# Design review: a nanobody against a putative bacterial acetyltransferase

Target, a putative acetyltransferase from bacteria: MKIRPYRETDTEALALLFTRAVHGLAGRDYDERQLKAWAPQPPDLDFWGTRLTTVRTLVAEENSEPVGFISYEQNGHIDLLYASPQSARQGVASALYRETEALLLSSGIRELFTEASTVARPFFESRGFQVTEEQRVELHGITFRRFGMRKVIAGHGE

Starting nanobody, numbered sequentially: EVQLVESGGGLVQPGGSLRLSCTTSTSNFRFYSMGWYRQAPGKQRELVASISPYGSTNYADSMKGRFTISRDNARNTVFLEMNNLTTEDTAVYYCNAISTLFPGYPESYWGQGTQVTVSS

The two are predicted to dock like this:
């Protein structure tokens, strides 16, 4: 597995990866209306191109195929973190997160923050994030719960 | 429906400065990534600068550190400060808003544009 910066040629593969990952949650914590609002099908590639170029994005690939991505901001914000359901390797999301944490720490960031979905919350808790806010977000009558979460990354001999 | 109202364009001499403003109509401004794009006659629209809901900025390399994007969430407004302008900066400047609320939902809005003309 190789982690590298996003390139504009990745846009379609990442949009499809995101969409498949979201719709793979069917029958768990989300109903069909929520999944369609979260990840419309087919994905809008112009929208995704803009979405991914306005932040920093790292791509994980195996055999020259994207298997996950993370987007983040240089102030410590974790924007998106998604792994291919077909890859199913437990290490993809963790590897993307570790690389991003290391990059941000080396640039002087001492606190990370994110807005986690209900299903993503346990991942971030296992990485030392704590919930600081519960949000109910709404778009076109569709409601989601999400959690503002933060982690201090000082104190490891850095 | 989000409305974007741009202002601050106009005629300026080379070496001059302008400050563009874009005010939004939404109470959800804090969840929008805001950006400025420009389009000169006969050219494709290009990113000038963007700013995340959390204040992180991104600039196109061609701006050479002359432009500064900022936001005021209390006033639902994004700004572009443009310094040391040259005739090559002459273009229509567009405000853009992208919702980050639902990551895959294509909720994007554009302003009508404001003309910036740099001429002696």
């Amino acid at each position: 597995m190789k982690i590298r910066p996003y390139r504009e040629t990745d846009t379609e593969a990442l949009a499809l990866l995101f969409t498949r990952a979201v719709h793979g949650l069917a029958g768990r914590d989300y109903d069909e209306r929520q999944l369609k609002a979260w990840a419309p099908q087919p994905p809008d590639l112009d929208f995704w191109g803009t979405r991914l170029t306005t932040v920093r994005t790292l791509v994980a690939e195996e055999n020259s195929e994207p298997v996950g991505f993370i987007s983040y901001e240089q102030n410590g914000h974790i924007d998106l973190l998604y792994a291919s359901p077909q890859s199913a390797r437990q290490g993809v999301a963790s590897a993307l997160y570790r690389e991003t944490e290391a990059l941000l720490l080396s640039s002087g960031i001492r606190e990370l923050f994110t807005e986690a979905s209900t299903v993503a919350r346990p991942f971030f808790e296992s990485r030392g994030f704590q919930v600081t806010e519960e949000q109910r977000v709404e778009l076109h009558g569709i409601t989601f719960r999400r959690f503002g979460m933060r982690k201090v990354i000082a104190g490891h001999g850095e | 429906e989000v409305q974007l109202v741009e202002s601050g364009g106009g005629l300026v001499q080379p070496g001059g400065s302008l400050r563009l403003s874009c005010t939004t109509s939404t109470s959800n401004f804090r969840f929008y990534s805001m950006g400025w794009y420009r389009q000169a006659p006969g050219k494709q629209r290009e990113l000038v600068a963007s700013i995340s809901p959390y204040g992180s900025t991104n600039y196109a390399d061609s701006m050479k550190g002359r432009f500064t994007i900022s936001r005021d969430n209390a006033r639902n407004t994004v700004f572009l400060e443009m310094n040391n302008l040259t005739t090559e900066d002459t273009a229509v400047y567009y405000c853009n808003a992208i919702s980050t609320l639902f990551p895959g939902y294509p909720e994007s809005y554009w302003g009508q544009g404001t003309q910036v003309t740099v001429s002696s």

All structures and binding outcomes described here were predicted by a model, not measured.

## 1. F102L/G104W

Computed against the starting design, F102L/G104W in CDR3 was negative for binding. Phe102 had rested against target Ala37, Leu139 and Phe144, and Gly104 had formed a backbone-to-backbone hydrogen bond with target Trp38. That bond disappeared as the pose shifted: Trp104 took over target Leu139 and Phe144, while Leu102 moved to target Leu80 and Arg146. The bulky indole may have displaced the loop, although neither mutation was tested alone.

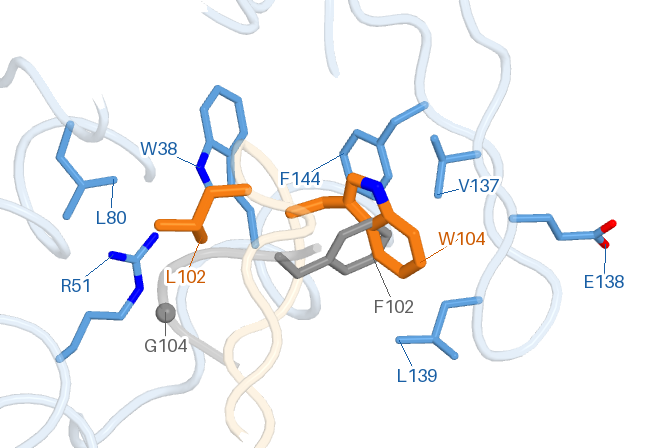
F102L/G104W near target Trp38, Leu80, Leu139 and Phe144, with old side chains gray, new ones orange and target residues blue. Only one of the repeated predictions is pictured each time, with dashes for its possible hydrogen bonds; the text follows the consensus of the predictions, so the two can differ.

## 2. Y54Q

In the Y54Q variant, the predicted interaction with the target was weakened. Tyr54 in CDR2 had packed against target His77, Phe113 and Glu115, hydrogen-bonding to Glu115 and, through its backbone, to target Asn75. Glutamine retained only the His77 and Phe113 contacts, suggesting that this site suits a rigid ring with a polar tip. The starting design remained the parent.

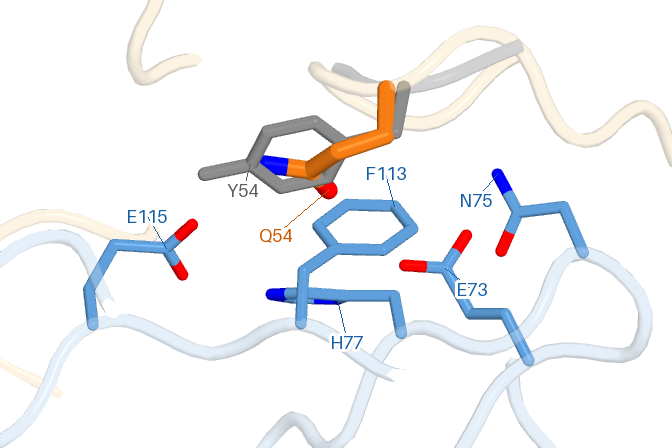
Y54Q beside target Asn75, His77, Phe113 and Glu115.

## 3. G55N/F102I

Upon G55N/F102I, the complex was predicted to form more readily. Position 55 in CDR2 made no consistent target contact before or after. In CDR3, Ile102 kept phenylalanine's contacts with target Leu139 and Phe144 and exchanged target Ala37 for Trp38. The smaller, branched side chain may fit this hydrophobic patch better, but a contribution from Asn55 could not be excluded. Both mutations were carried forward.

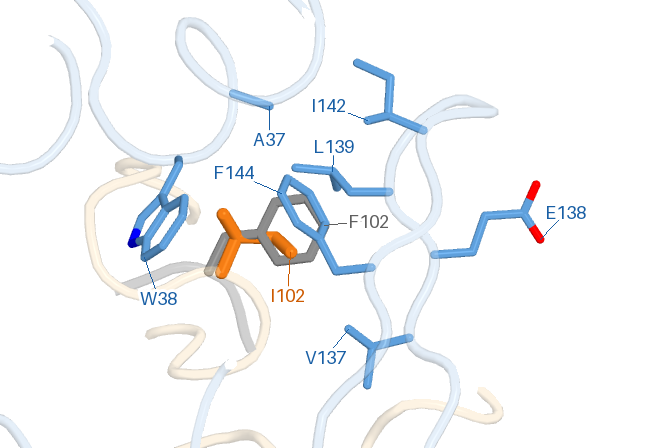
F102I among target Ala37, Trp38, Leu139 and Phe144.

## 4. S56R

Computed against the new parent, S56R was strongly negative for binding. Ser56 in CDR2 had sat against target Glu73 and hydrogen-bonded to it. Arginine might seem a natural partner for glutamate, but the variant could not be placed reliably on the target and was dropped. Lack of room for the long side chain is a plausible, unconfirmed reason.

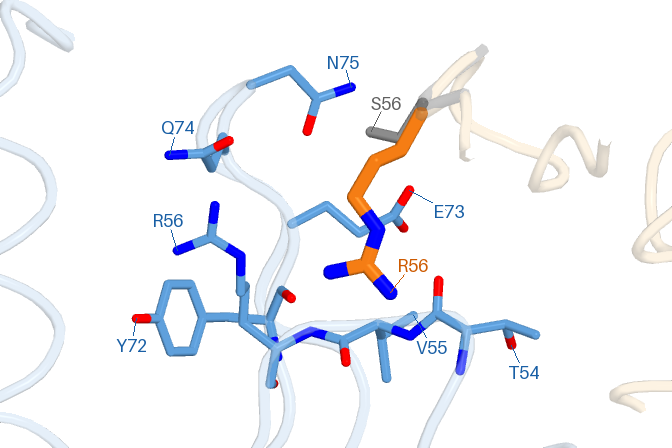
S56R laid onto the parent's pose, near target Glu73, Gln74 and Asn75.

## 5. N58Q/G104R

In the N58Q/G104R variant, the modelled interaction was greatly weakened. Gln58 in CDR2 settled against target Thr54, which asparagine had only grazed. Arg104, however, lost the backbone bond to target Trp38 and made only marginal contacts. Nearby, binder Ile102 left target Leu139, Pro103 left target Phe18, and Leu101 lost its backbone bond to target Arg146. These losses suggested a disturbed CDR3, and neither mutation was kept.

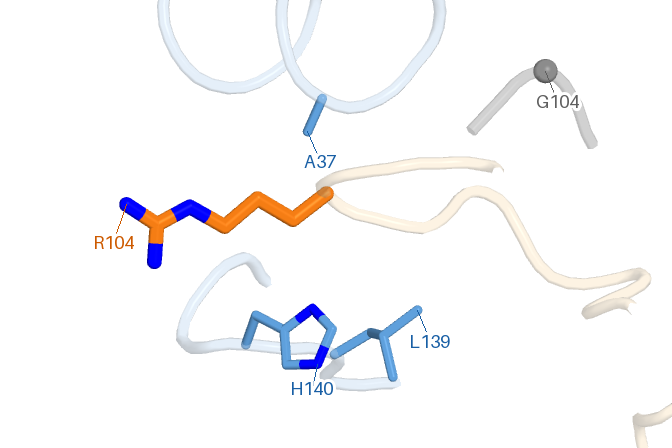
G104R near target Ala37, Leu139 and His140, with the parent laid onto the variant's pose.

## 6. S108N

Upon S108N, the modelled complex formed more readily. Ser108 in CDR3 had no persistent contact, whereas asparagine brushed Asp46, Phe47 and Thr50 on a target helix. The extra reach of a polar side chain may have helped, though such light contacts do not fully explain the gain. This variant became the parent.

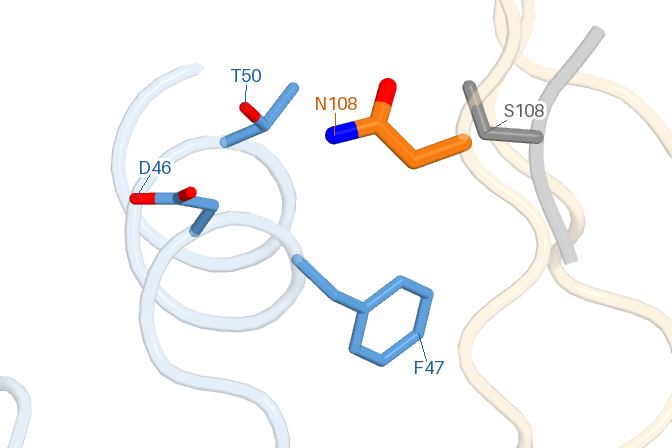
S108N beside target Asp46, Phe47 and Thr50.

## 7. S33A/S56G/L101A

The computed outcome of S33A/S56G/L101A against the parent was positive for binding. Ala33 in CDR1 grazed target Thr54, as serine had. Gly56 only skimmed target Glu73 and Asn75, where serine had packed against Glu73. In CDR3, Ala101 gave up leucine's contact with target Val137 but kept the backbone bond to target Arg146.

No substantial new contact explained the result; smaller residues may have let the loops settle more easily. All three mutations entered the parent, their separate effects unknown.

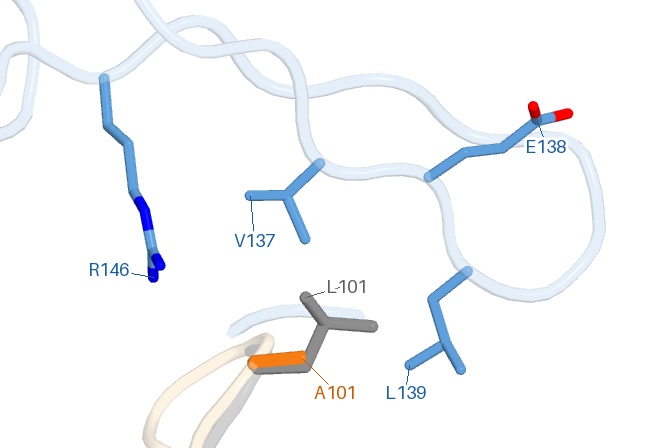
L101A near target Val137, Leu139 and Arg146.

## 8. I98L/G104E

In the I98L/G104E variant, the predicted interaction was much weaker. Leu98 in CDR3 touched the same target residues as isoleucine: Phe47, Thr50 and Arg51. Glu104 lost the backbone bond to target Trp38, while Ile102 came away from target Trp38 and Leu139, and Pro103 from target Leu80. New contacts with target Arg146 and His140 apparently did not compensate. Position 104 looked the likelier cause, and both mutations were discarded.

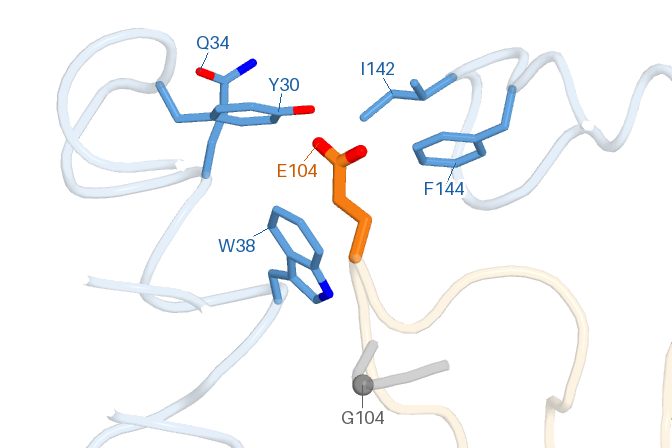
G104E near target Gln34, Trp38 and Phe144, with the parent laid onto the variant's pose.

## 9. F31L/I98K

Upon F31L/I98K, the complex was expected to form far less readily. In CDR1, Leu31 made the same glancing contact with target Arg146 as phenylalanine. Lys98 retained target Thr50 but lost Phe47 and Arg51, and binder Thr100 also parted from that arginine. Replacing a hydrophobic side chain with a positive charge near target Arg51 probably contributed. The parent was retained.

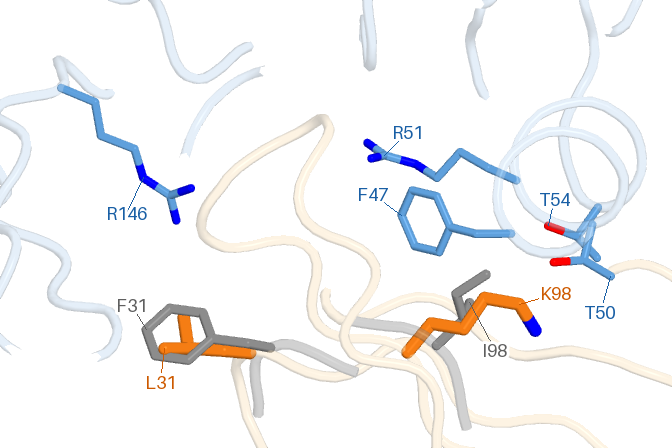
F31L/I98K with target Phe47, Thr50, Arg51 and Arg146.

## 10. F31Y/Y54I/G104S

Computed against the parent, F31Y/Y54I/G104S was strongly negative for binding. Tyr31 stayed peripheral. Ile54, like glutamine earlier, kept target His77 and Phe113 but lost the hydrogen bonds to Asn75 and Glu115. Despite its small size, Ser104 lacked the backbone bond to target Trp38, and binder Ile102 and Pro103 changed partners. With both CDR2 and CDR3 affected, the loss could not be assigned to one mutation, and none was kept.

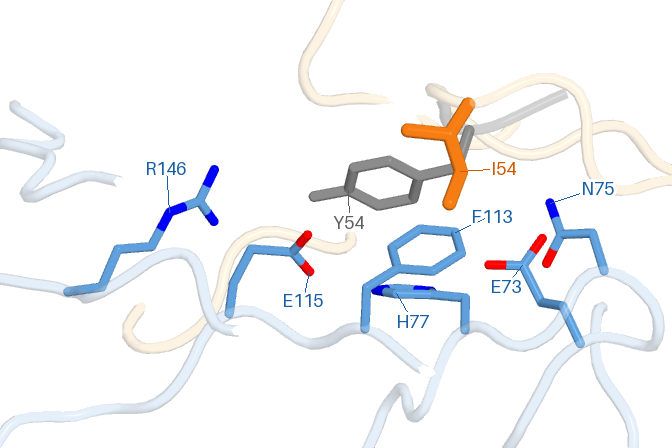
Y54I beside target Asn75, His77, Phe113 and Glu115.

## 11. S52L/N55D

In the S52L/N55D variant, the modelled interaction was sharply weakened. In CDR2, Leu52 replaced serine's hydrogen bond to target Glu73 with nonpolar packing, while Asp55 touched target Asn75 as lightly as asparagine had. Covering a carboxylate while removing its hydrogen-bond donor is usually costly, and the added negative charge may have compounded this. The parent was unchanged.

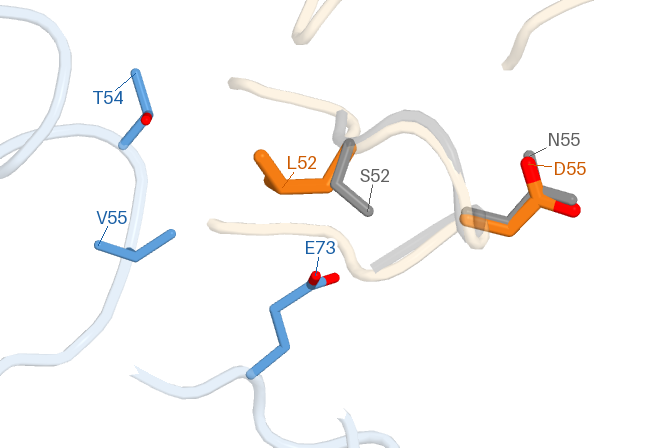
S52L/N55D near target Thr54, Val55 and Glu73.

## 12. F31Y/N108Y

Upon F31Y/N108Y, the complex was predicted to form about as readily. Both positions went from light to firmer contact: Tyr31 lay against target Leu139, and Tyr108 against target Asp44 and Phe47, with a hydrogen bond to Asp44. The contacts did not explain why this brought no gain. The pair appeared to be tolerated but was not carried forward.

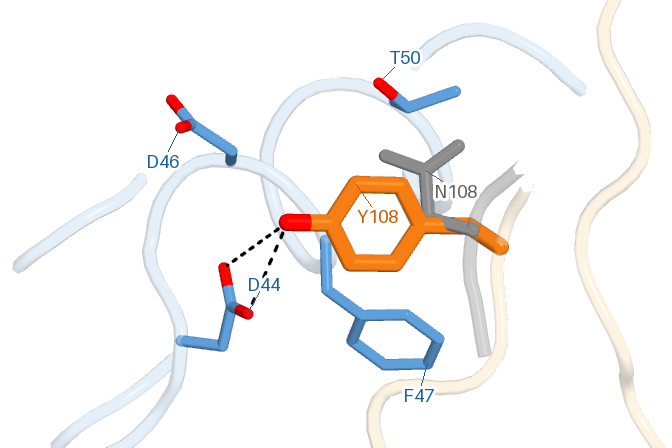
N108Y beside target Asp44, Asp46, Phe47 and Thr50.

## 13. S99D/P106M

The computed outcome of S99D/P106M in CDR3 was strongly negative for binding. Asp99 lost serine's faint contacts with target Phe47 and Arg51, and binder Thr100 also left Arg51. Met106 kept target Pro40 and Asp44 but traded Phe47 for Pro43. Proline's ring may have braced the loop against the target helix, although the new charge at 99 could also have mattered. Neither mutation was adopted.

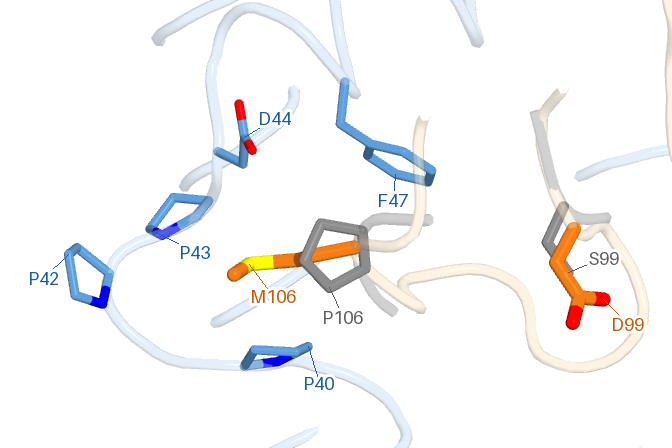
S99D/P106M near target Pro40, Pro43, Asp44 and Phe47.

## 14. I102V/P103T/G104L

In the I102V/P103T/G104L variant, the predicted interaction was greatly weakened. Val102 moved from target Leu139 and Phe144 to Leu80, and Thr103 lost proline's contacts with target Phe18 and Leu80. Leu104 lay against target Val137 and Leu139, while the backbone bond to target Trp38 now came from Val102. New backbone bonds to target Arg51 did not rescue the variant, suggesting that the parent's Pro103–Gly104 shape fitted better. The parent stood.

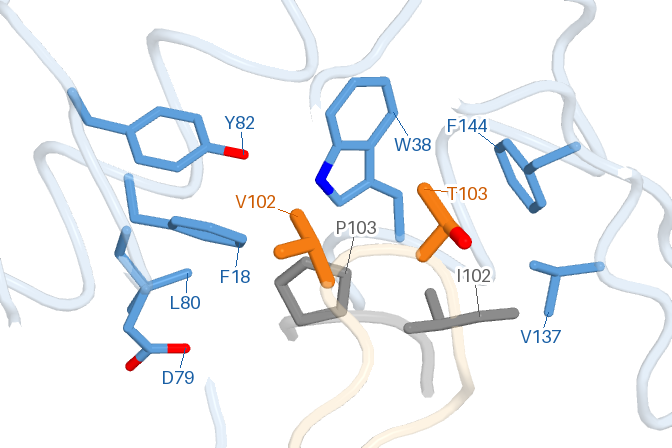
I102V/P103T among target Phe18, Trp38, Leu80 and Phe144.

## 15. Y54I/I102L/G104A

Upon Y54I/I102L/G104A, the modelled complex formed far less readily. In the parent, these positions supplied hydrogen bonds to target Asn75, Glu115 and Trp38, along with packing against Leu139 and Phe144. No reliable binding mode emerged, so new contacts could not be assessed. The result was consistent with earlier variants that replaced Tyr54 or Gly104, and the mutations were dropped.

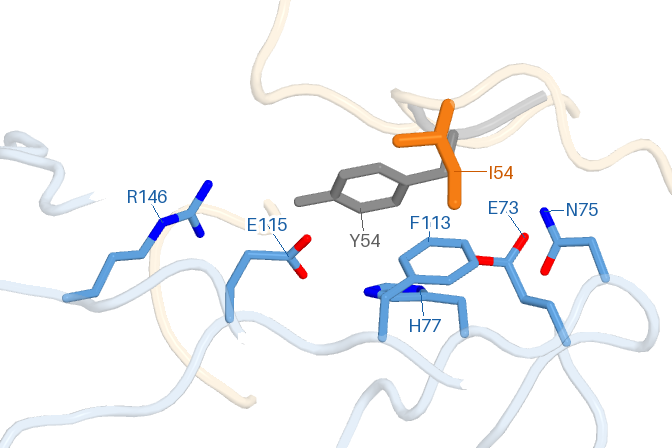
Y54I with target Asn75, His77, Phe113 and Glu115.

## The final design and what the target favors

The best design was variant 7, carrying S33A/G55N/S56G/L101A/F102I/S108N. It was predicted to bind far better than the start, with a confidently modelled interface.

Final sequence: EVQLVESGGGLVQPGGSLRLSCTTSTSNFRFYAMGWYRQAPGKQRELVASISPYNGTNYADSMKGRFTISRDNARNTVFLEMNNLTTEDTAVYYCNAISTAIPGYPENYWGQGTQVTVSS

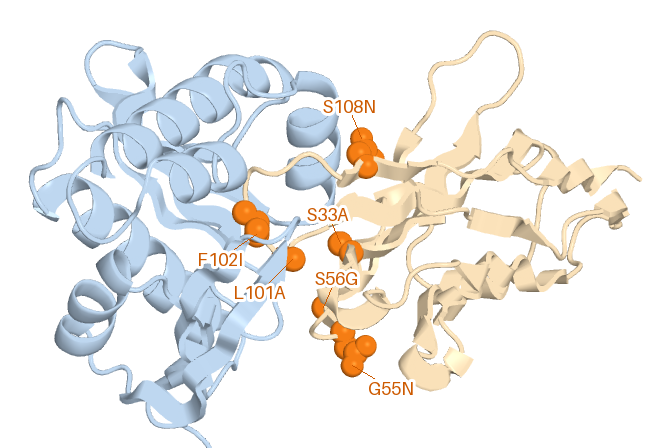
The final complex, with the target pale blue, the binder pale orange and side chains that differ from the start as orange spheres.

In CDR3, the predictions favored compact hydrophobic residues: Ile98 against target Phe47, Thr50 and Arg51; Ile102 against target Trp38, Leu139 and Phe144; Pro103 against target Phe18, Trp38 and Leu80; and Pro106 against target Pro40, Asp44 and Phe47. Ala101 bonded to target Arg146 through its backbone, and Tyr105, never varied, hydrogen-bonded to target His140. Glycine was favored at 104, with its backbone bond to target Trp38. Every variant replacing it fared worse, though all carried other mutations too.

In CDR2, the predictions favored tyrosine at 54, against target His77, Phe113 and Glu115, a small hydrogen-bond donor at 52 for target Glu73, and a small residue at 56. Binder Ser50 and Asn58 engaged target Thr54 and Thr53, respectively. At the edge of the interface, binder position 108 did better with asparagine than serine.

The predictions argued against arginine at 56 and glutamine at 54 and, less directly, against a hydrophobic residue at 52, a positive charge at 98 and the loss of either CDR3 proline.